# Fitting a nanobody to a succinate dehydrogenase flavin-adding protein

How can a binder cover oily side chains without stranding the charges beside them? That is the problem posed by the succinate dehydrogenase flavin-adding protein of Alphaproteobacteria, also annotated as the CptAB antitoxin. Its site mixes leucine, isoleucine and valine with charged residues, which are costly to strip of water unless they find a partner.

Every structure and outcome here is computed, and none comes from measurement.

Target sequence: MLNPQQNVTAMPQFDAPGFIEPAIDENEPIKIRRKRLKFRSWHRGIKEADILLGHFADGHLDGLDDGQLDRYENLLREPDIRIVAWITKDTPVPEYLQNDVMDMLQALDYLKIIK

Starting nanobody: EVQLQASGGGFVQPGGSLRLSCAASGYTFSINAVGWFRQAPGKEREFVSAINWGTGVRTYYADSVKGRFTISRDNSKNTVYLQMNSLRAEDTATYYCAPALSPLLARYPEFVRYWGQGTQVTVSS

Predicted structure:
Amino acid sequence: MLNPQQNVTAMPQFDAPGFIEPAIDENEPIKIRRKRLKFRSWHRGIKEADILLGHFADGHLDGLDDGQLDRYENLLREPDIRIVAWITKDTPVPEYLQNDVMDMLQALDYLKIIK
Amino acid sequence: EVQLQASGGGFVQPGGSLRLSCAASGYTFSINAVGWFRQAPGKEREFVSAINWGTGVRTYYADSVKGRFTISRDNSKNTVYLQMNSLRAEDTATYYCAPALSPLLARYPEFVRYWGQGTQVTVSS
């Protein structure tokens, strides 16, 4: 008995309308988005990620435009150990993450504030 | 959890040499680097040298020790060494070794999760 594949490209998600998983809200006011991303930057799973991303956010996030914030927020979805290894150049950055925001992170100029 | 133990300190005359050891015990596969730091009385801790634990040996030195100190490792013994030559009075300090996720991060004391006991190096004038 074959289980025919539905044409799923047109099917809506069945998820209950009132229970939406957190996702990028394209209409979120930029000041609120920056505060949210700063919070996510400081609350990682490892100390090294907290320090790198938190200081980057404090030093740079207010100067990022919407496209840069998109690239940053997408990076924050990656595992912390990989993020740290990319920023420190311990592993090669994958092509889809090679962008201006990664260049800013790899500059490490925001670490000069740490004593 | 990784535990690093520095040893090999002692009393030495100016121009002399000492070899410090940093032995790792416990859970080691979560670190990629070891950093050496030192602290003289009344001064802040400062970076001395770092080495990666992975493939392709990469070493880093503070300018004040470059050419005089050599960092190395023996992976079979889970030990990092700091060979200190041409010692000067200003090298007198307590020396600490500390783990890091990256040799670049080992340069910054803020990334040190734990400070163990150090080993005293005293260079008498």

Each design mutates the baseline, meaning the best binder so far.

## CDR2 and the CDR3 contact surface

The binder's Trp53, in CDR2, has no steady target contact, so what does W53L do? The modelled interaction is essentially unchanged, and the baseline stays. Leucine finds no partner either, which probably explains the indifference.

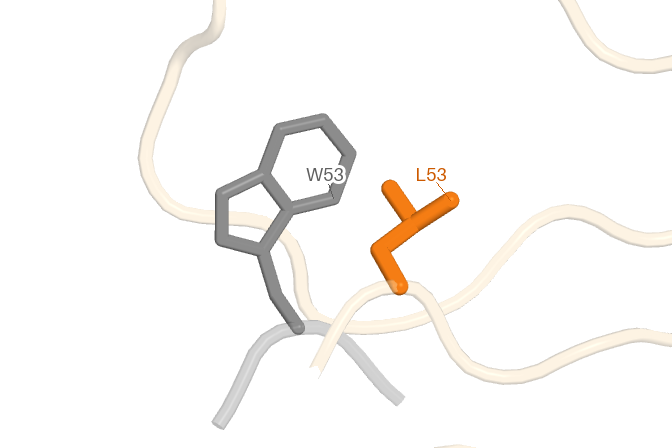
W53L is shown with the old side chain gray and the new one orange; target residues, blue in other close-ups, are too distant to appear. Throughout, dashed lines are the polar contacts of just the one model drawn; the description keeps to bonds found in a majority of the models.

In CDR3, Tyr108 rests against target Leu111. Does removing its hydroxyl with Y108F matter? The design performs about equally in silico and is not kept. Phenylalanine touches target Leu111, Lys112 and Ile113, while binder Glu110 loses its backbone hydrogen bond to target Lys47, so gains and losses may cancel.

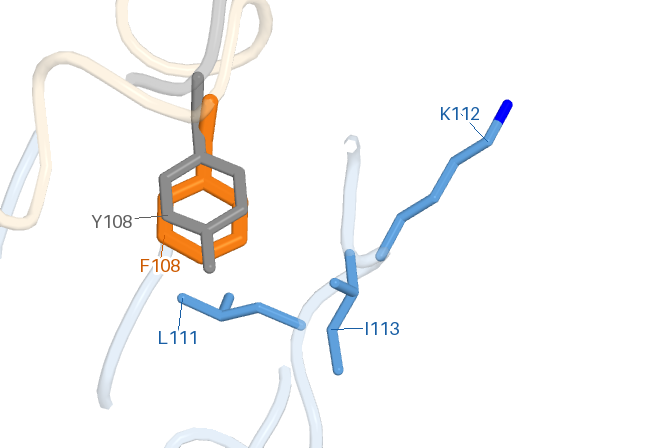
Y108F is shown with target Leu111, Lys112 and Ile113.

Binder Leu101 lies against target Glu48 and Val84. Can the similarly sized amide of L101N do that job? The mutation is computed to be strongly unfavorable. No reliable binding arrangement emerges, suggesting that this spot needs nonpolar surface.

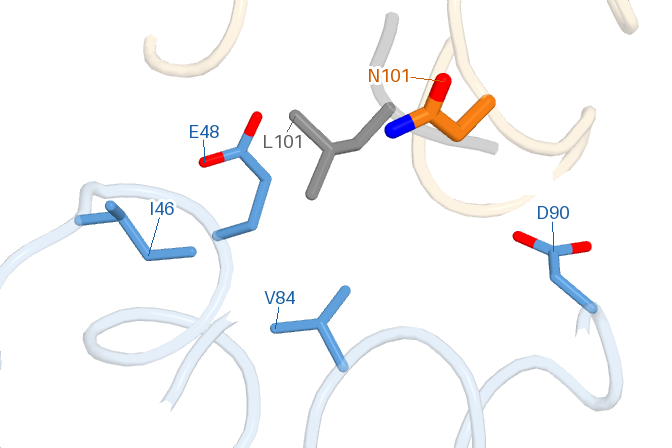
L101N is shown with target Ile46, Glu48, Val84 and Asp90.

What about P103T, at a proline that only grazes target Asp90? The result is a far poorer predicted binder, with no dependable placement. So slight a contact cannot explain this; perhaps branched threonine distorts the loop.

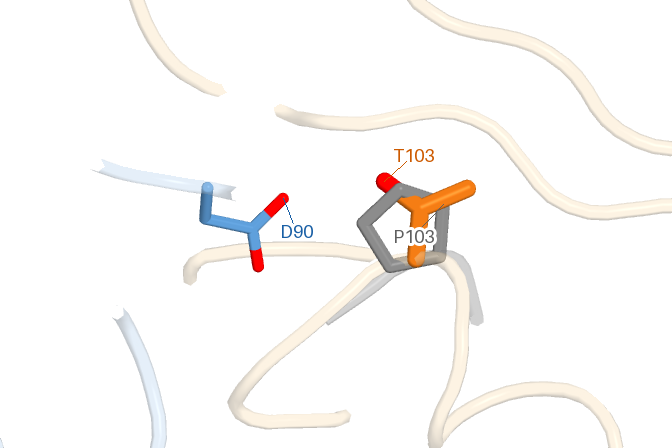
P103T is shown with target Asp90.

Binder Val112 just brushes target Lys47. What happens when V112Y enlarges it? The design underperforms badly in silico and cannot be placed with confidence. The contacts offer little explanation, though the ring might crowd the binder's own loop.

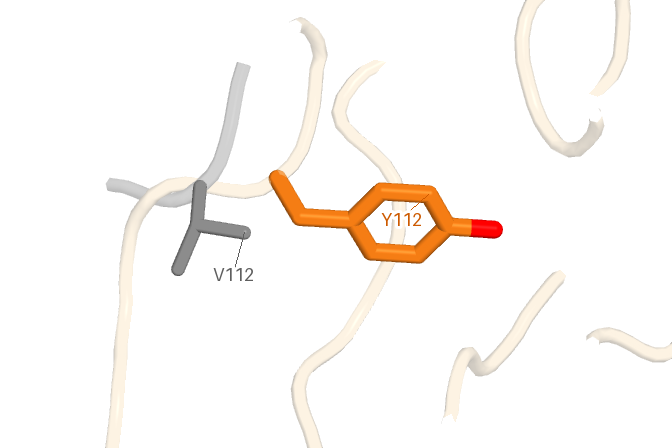
V112Y is laid onto the earlier design's pose, with no target residue in range.

How does L104N fare, putting an amide where leucine meets target Thr88? The modelled interaction gets weaker. Asparagine still reaches Thr88 and contacts appear elsewhere, but binder Glu110 loses its backbone bond to target Lys47. A polar group may suit this position less well.

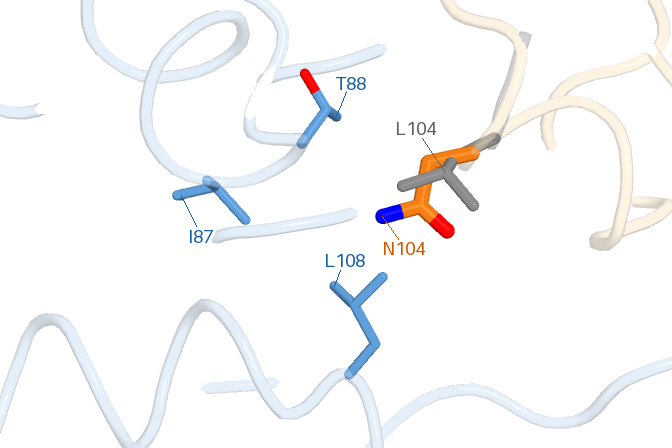
L104N is shown with target Ile87, Thr88 and Leu108.

Binder Ser102 touches target Thr88 and hydrogen-bonds to target Asp90. What if S102K offers that aspartate a positive charge? This is expected to hurt greatly, and no convincing complex forms. Lysine is probably too long for a space that suits a small hydroxyl.

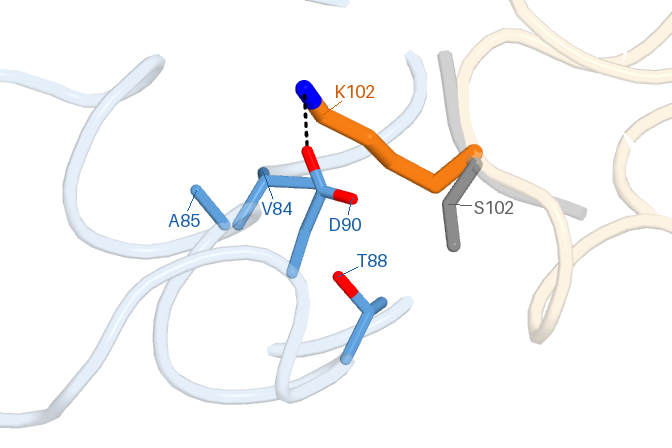
S102K is shown with target Val84, Ala85, Thr88 and Asp90.

The binder's Phe111 nestles among target Glu48, Ile51, Leu52 and Leu111. Will the smaller hydrophobe of F111L serve? It makes a much poorer predicted binder, whose position on the target is uncertain. Leucine likely cannot fill the space the ring occupies.

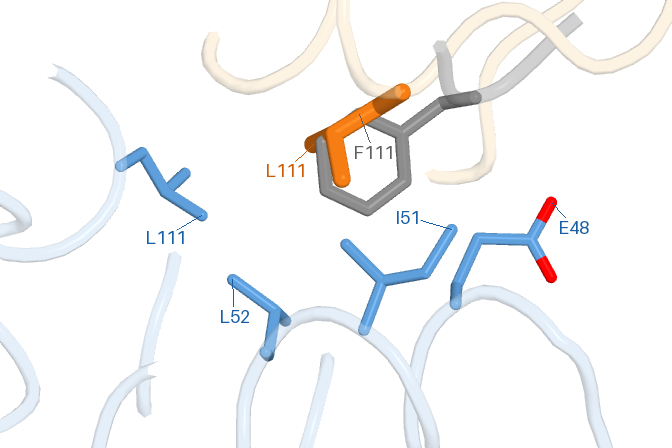
F111L is shown with target Glu48, Ile51, Leu52 and Leu111.

## The base of CDR3 and the target's tail

Binder Ala100 makes no lasting target contact. Does A100L change anything? It is computed to be favorable and joins the baseline. Leucine has no steady partner either, and binder Leu105 loses touch with target Leu52, so the contacts do not explain the gain. The larger side chain may brace the loop.

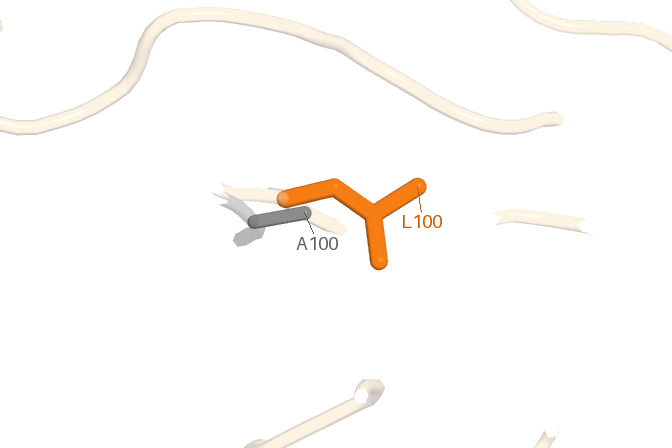
A100L is shown with no target residue close enough to draw.

Binder Pro109 leans on Ile114 in the target's tail. What follows from P109L? The modelled interaction gets stronger, and the mutation is carried forward. Leu109 touches target Lys115 and hydrogen-bonds to it backbone to backbone, while binder Tyr108 and Glu110 pick up target Ile114. Replacing proline frees a backbone NH and relaxes the chain, either of which could permit this pairing.

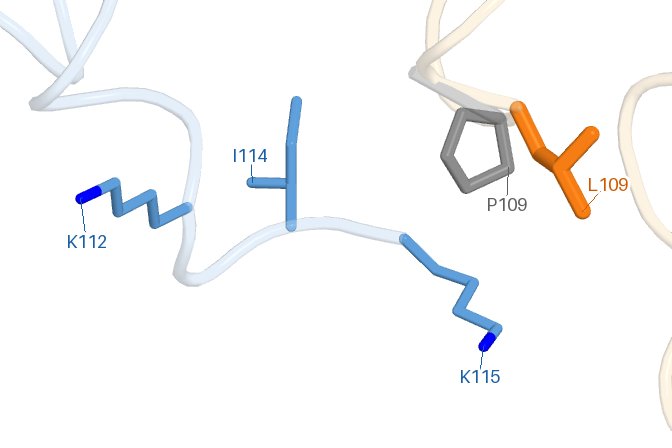
P109L is shown with target Lys112, Ile114 and Lys115.

## The helical face and its edges

Binder Phe111 still contacts target Glu48, Ile51, Leu52 and Leu111. How does F111L behave on this baseline? It underperforms in silico. The binder shifts, and leucine meets target Lys47, Glu48 and Ile51 but misses Leu52 and Leu111. Reaching those leucines seems to help seat the loop.

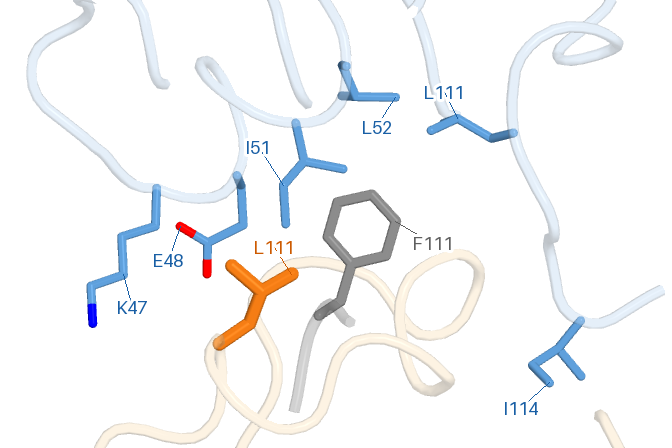
F111L is shown with target Lys47, Glu48, Ile51, Leu52, Leu111 and Ile114.

Binder Leu101 now touches target Glu48, Ile81 and Val84. Would L101H suit these mixed neighbors? The modelled interaction becomes far weaker. The binder moves and histidine retains only Glu48, presumably because its polar ring matches the two hydrophobes poorly.

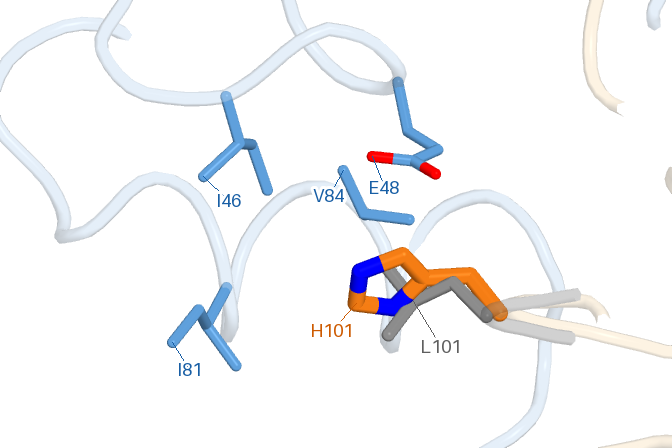
L101H is shown with target Ile46, Glu48, Ile81 and Val84.

What if L101A trims that same leucine while L109V shortens the one paired with target Lys115? Together they are computed to be highly unfavorable. In a shifted complex, alanine keeps only target Glu48, while valine touches target Ile114 and bonds through its backbone to target Lys112. Lost nonpolar contact is a plausible cause, but neither mutation can be blamed alone.

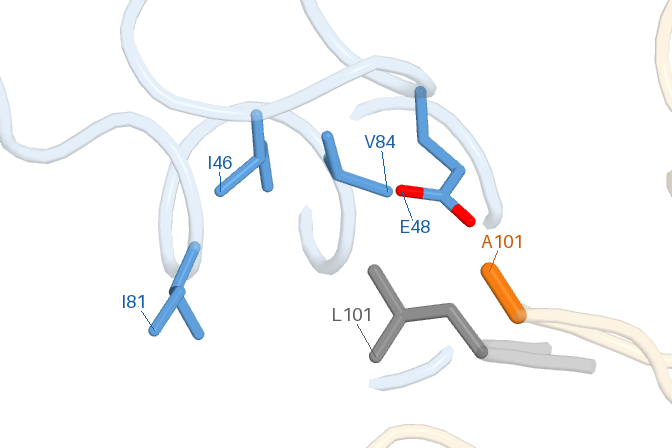
L101A is shown with target Ile46, Glu48, Ile81 and Val84.

Over in CDR1, Asn32 skims target Asp90. What does N32V bring? It is expected to hurt. Valine has no steady target contact, and binder Leu105 parts from target Glu48, hinting at an indirect effect on CDR3.

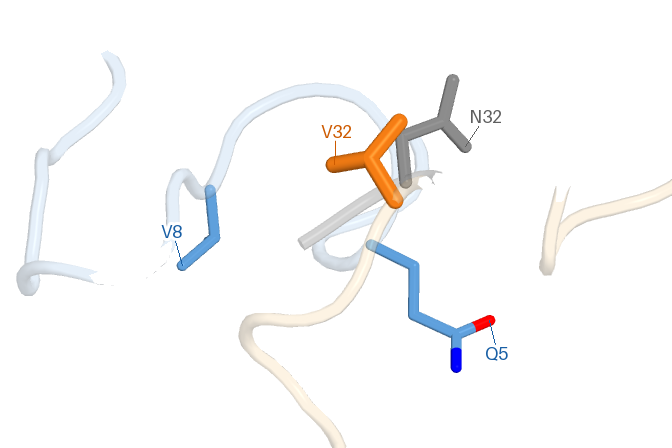
N32V is shown with target Gln5 and Val8, the old binder laid onto the new pose.

Binder Arg113 lies along target Lys47 and forms a salt bridge with target Glu48. How does trading charge for a broad ring, R113W, turn out? The design is a poorer predicted binder. Tryptophan covers target Lys47, Glu48 and Ile51, but that apparently fails to repay the lost charge pairing.

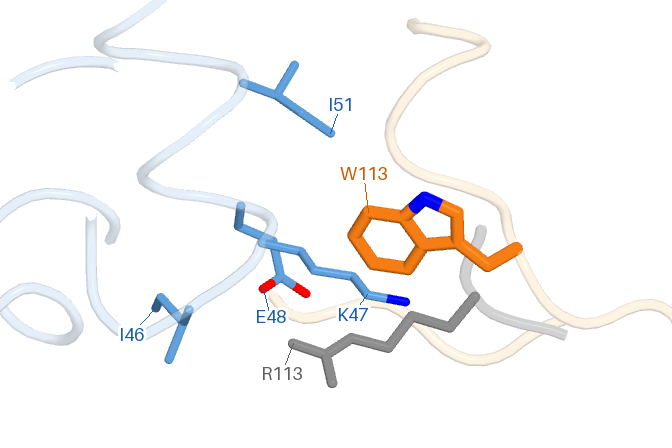
R113W is shown with target Ile46, Lys47, Glu48 and Ile51.

Binder Glu110 touches target Ile51 and Ile114 and makes a backbone bond to target Lys47, next to the hydrophobic seat of binder Phe111. What do the conservative E110D and F111Y do together? They underperform severely in silico. The binder shifts, aspartate has no steady contact, and tyrosine misses target Leu52 and Leu111. Binder Ser102 also loses its bond to target Asp90. The shorter acid, the added hydroxyl or both could be responsible.

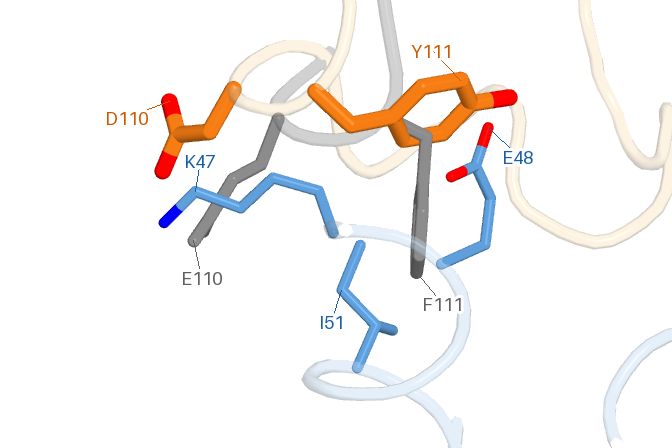
E110D and F111Y are shown with target Lys47, Glu48 and Ile51, the old binder laid onto the new pose.

## The target's loop regions

Binder Leu109 holds target Lys115 through packing and a backbone bond. Is its isomer, introduced by L109I, equivalent? The swap is expected to hurt a great deal. Isoleucine scarcely reaches Lys115, and the bond is gone. Branching next to the backbone may obstruct the pairing, which valine also failed to keep.

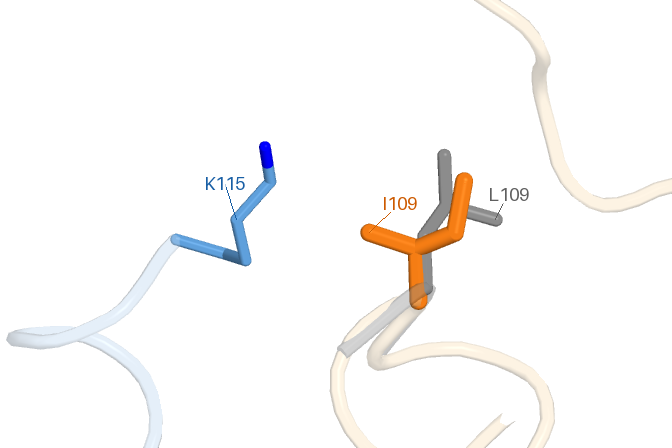
L109I is shown with target Lys115, the old binder laid onto the new pose.

Binder Pro103 lightly touches target Asp90, and binder Leu104 contacts target Thr88 and Leu108. What if P103A and L104P move the proline along by one position? This design outperforms the baseline in silico and replaces it. Ala103 has no steady contact, Pro104 keeps Thr88, and binder Arg58 gains a hydrogen bond to that threonine's backbone. The pair may favor a better-fitting turn, though their contributions cannot be separated.

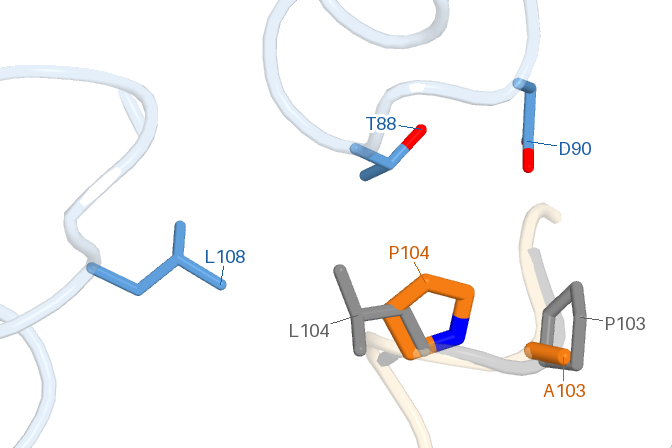
P103A and L104P are shown with target Thr88, Asp90 and Leu108.

## The whole interface

The best design carries A100L, P103A, L104P and P109L, and is a far better predicted binder than the start, with a confidently modelled interface.

Its sequence: EVQLQASGGGFVQPGGSLRLSCAASGYTFSINAVGWFRQAPGKEREFVSAINWGTGVRTYYADSVKGRFTISRDNSKNTVYLQMNSLRAEDTATYYCAPLLSAPLARYLEFVRYWGQGTQVTVSS

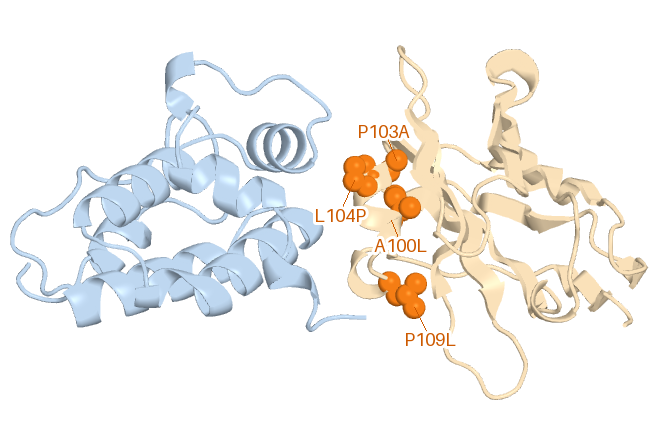
The final complex shows the target pale blue, the binder pale orange and the mutated side chains as orange spheres.

So what does this target want? The predictions favor a nonpolar CDR3 core: leucine at 101 against target Val84, and phenylalanine at 111 against target Ile51, Leu52 and Leu111, with the untested binder Leu105 alongside.

Around that core, they favor partners for the target's acids. Binder Arg113 pairs with target Glu48, while the small Ser102 and CDR2's Arg58 engage target Asp90. Along the tail, binder Leu109 and Glu110 bond to the backbone of target Lys115, and either tyrosine or phenylalanine served at binder position 108 in the starting design. Leucine at 100 and the Ala103–Pro104 pair are also preferred, possibly for loop shape.

The predictions argue against polar residues at binder position 101, lysine at 102, threonine at 103, asparagine at 104, branching near the backbone at 109, leucine at 111, tyrosine at 112, tryptophan at 113 and valine at 32. Even positions that hardly touch the target deserve care, since they may hold the contacting residues in place.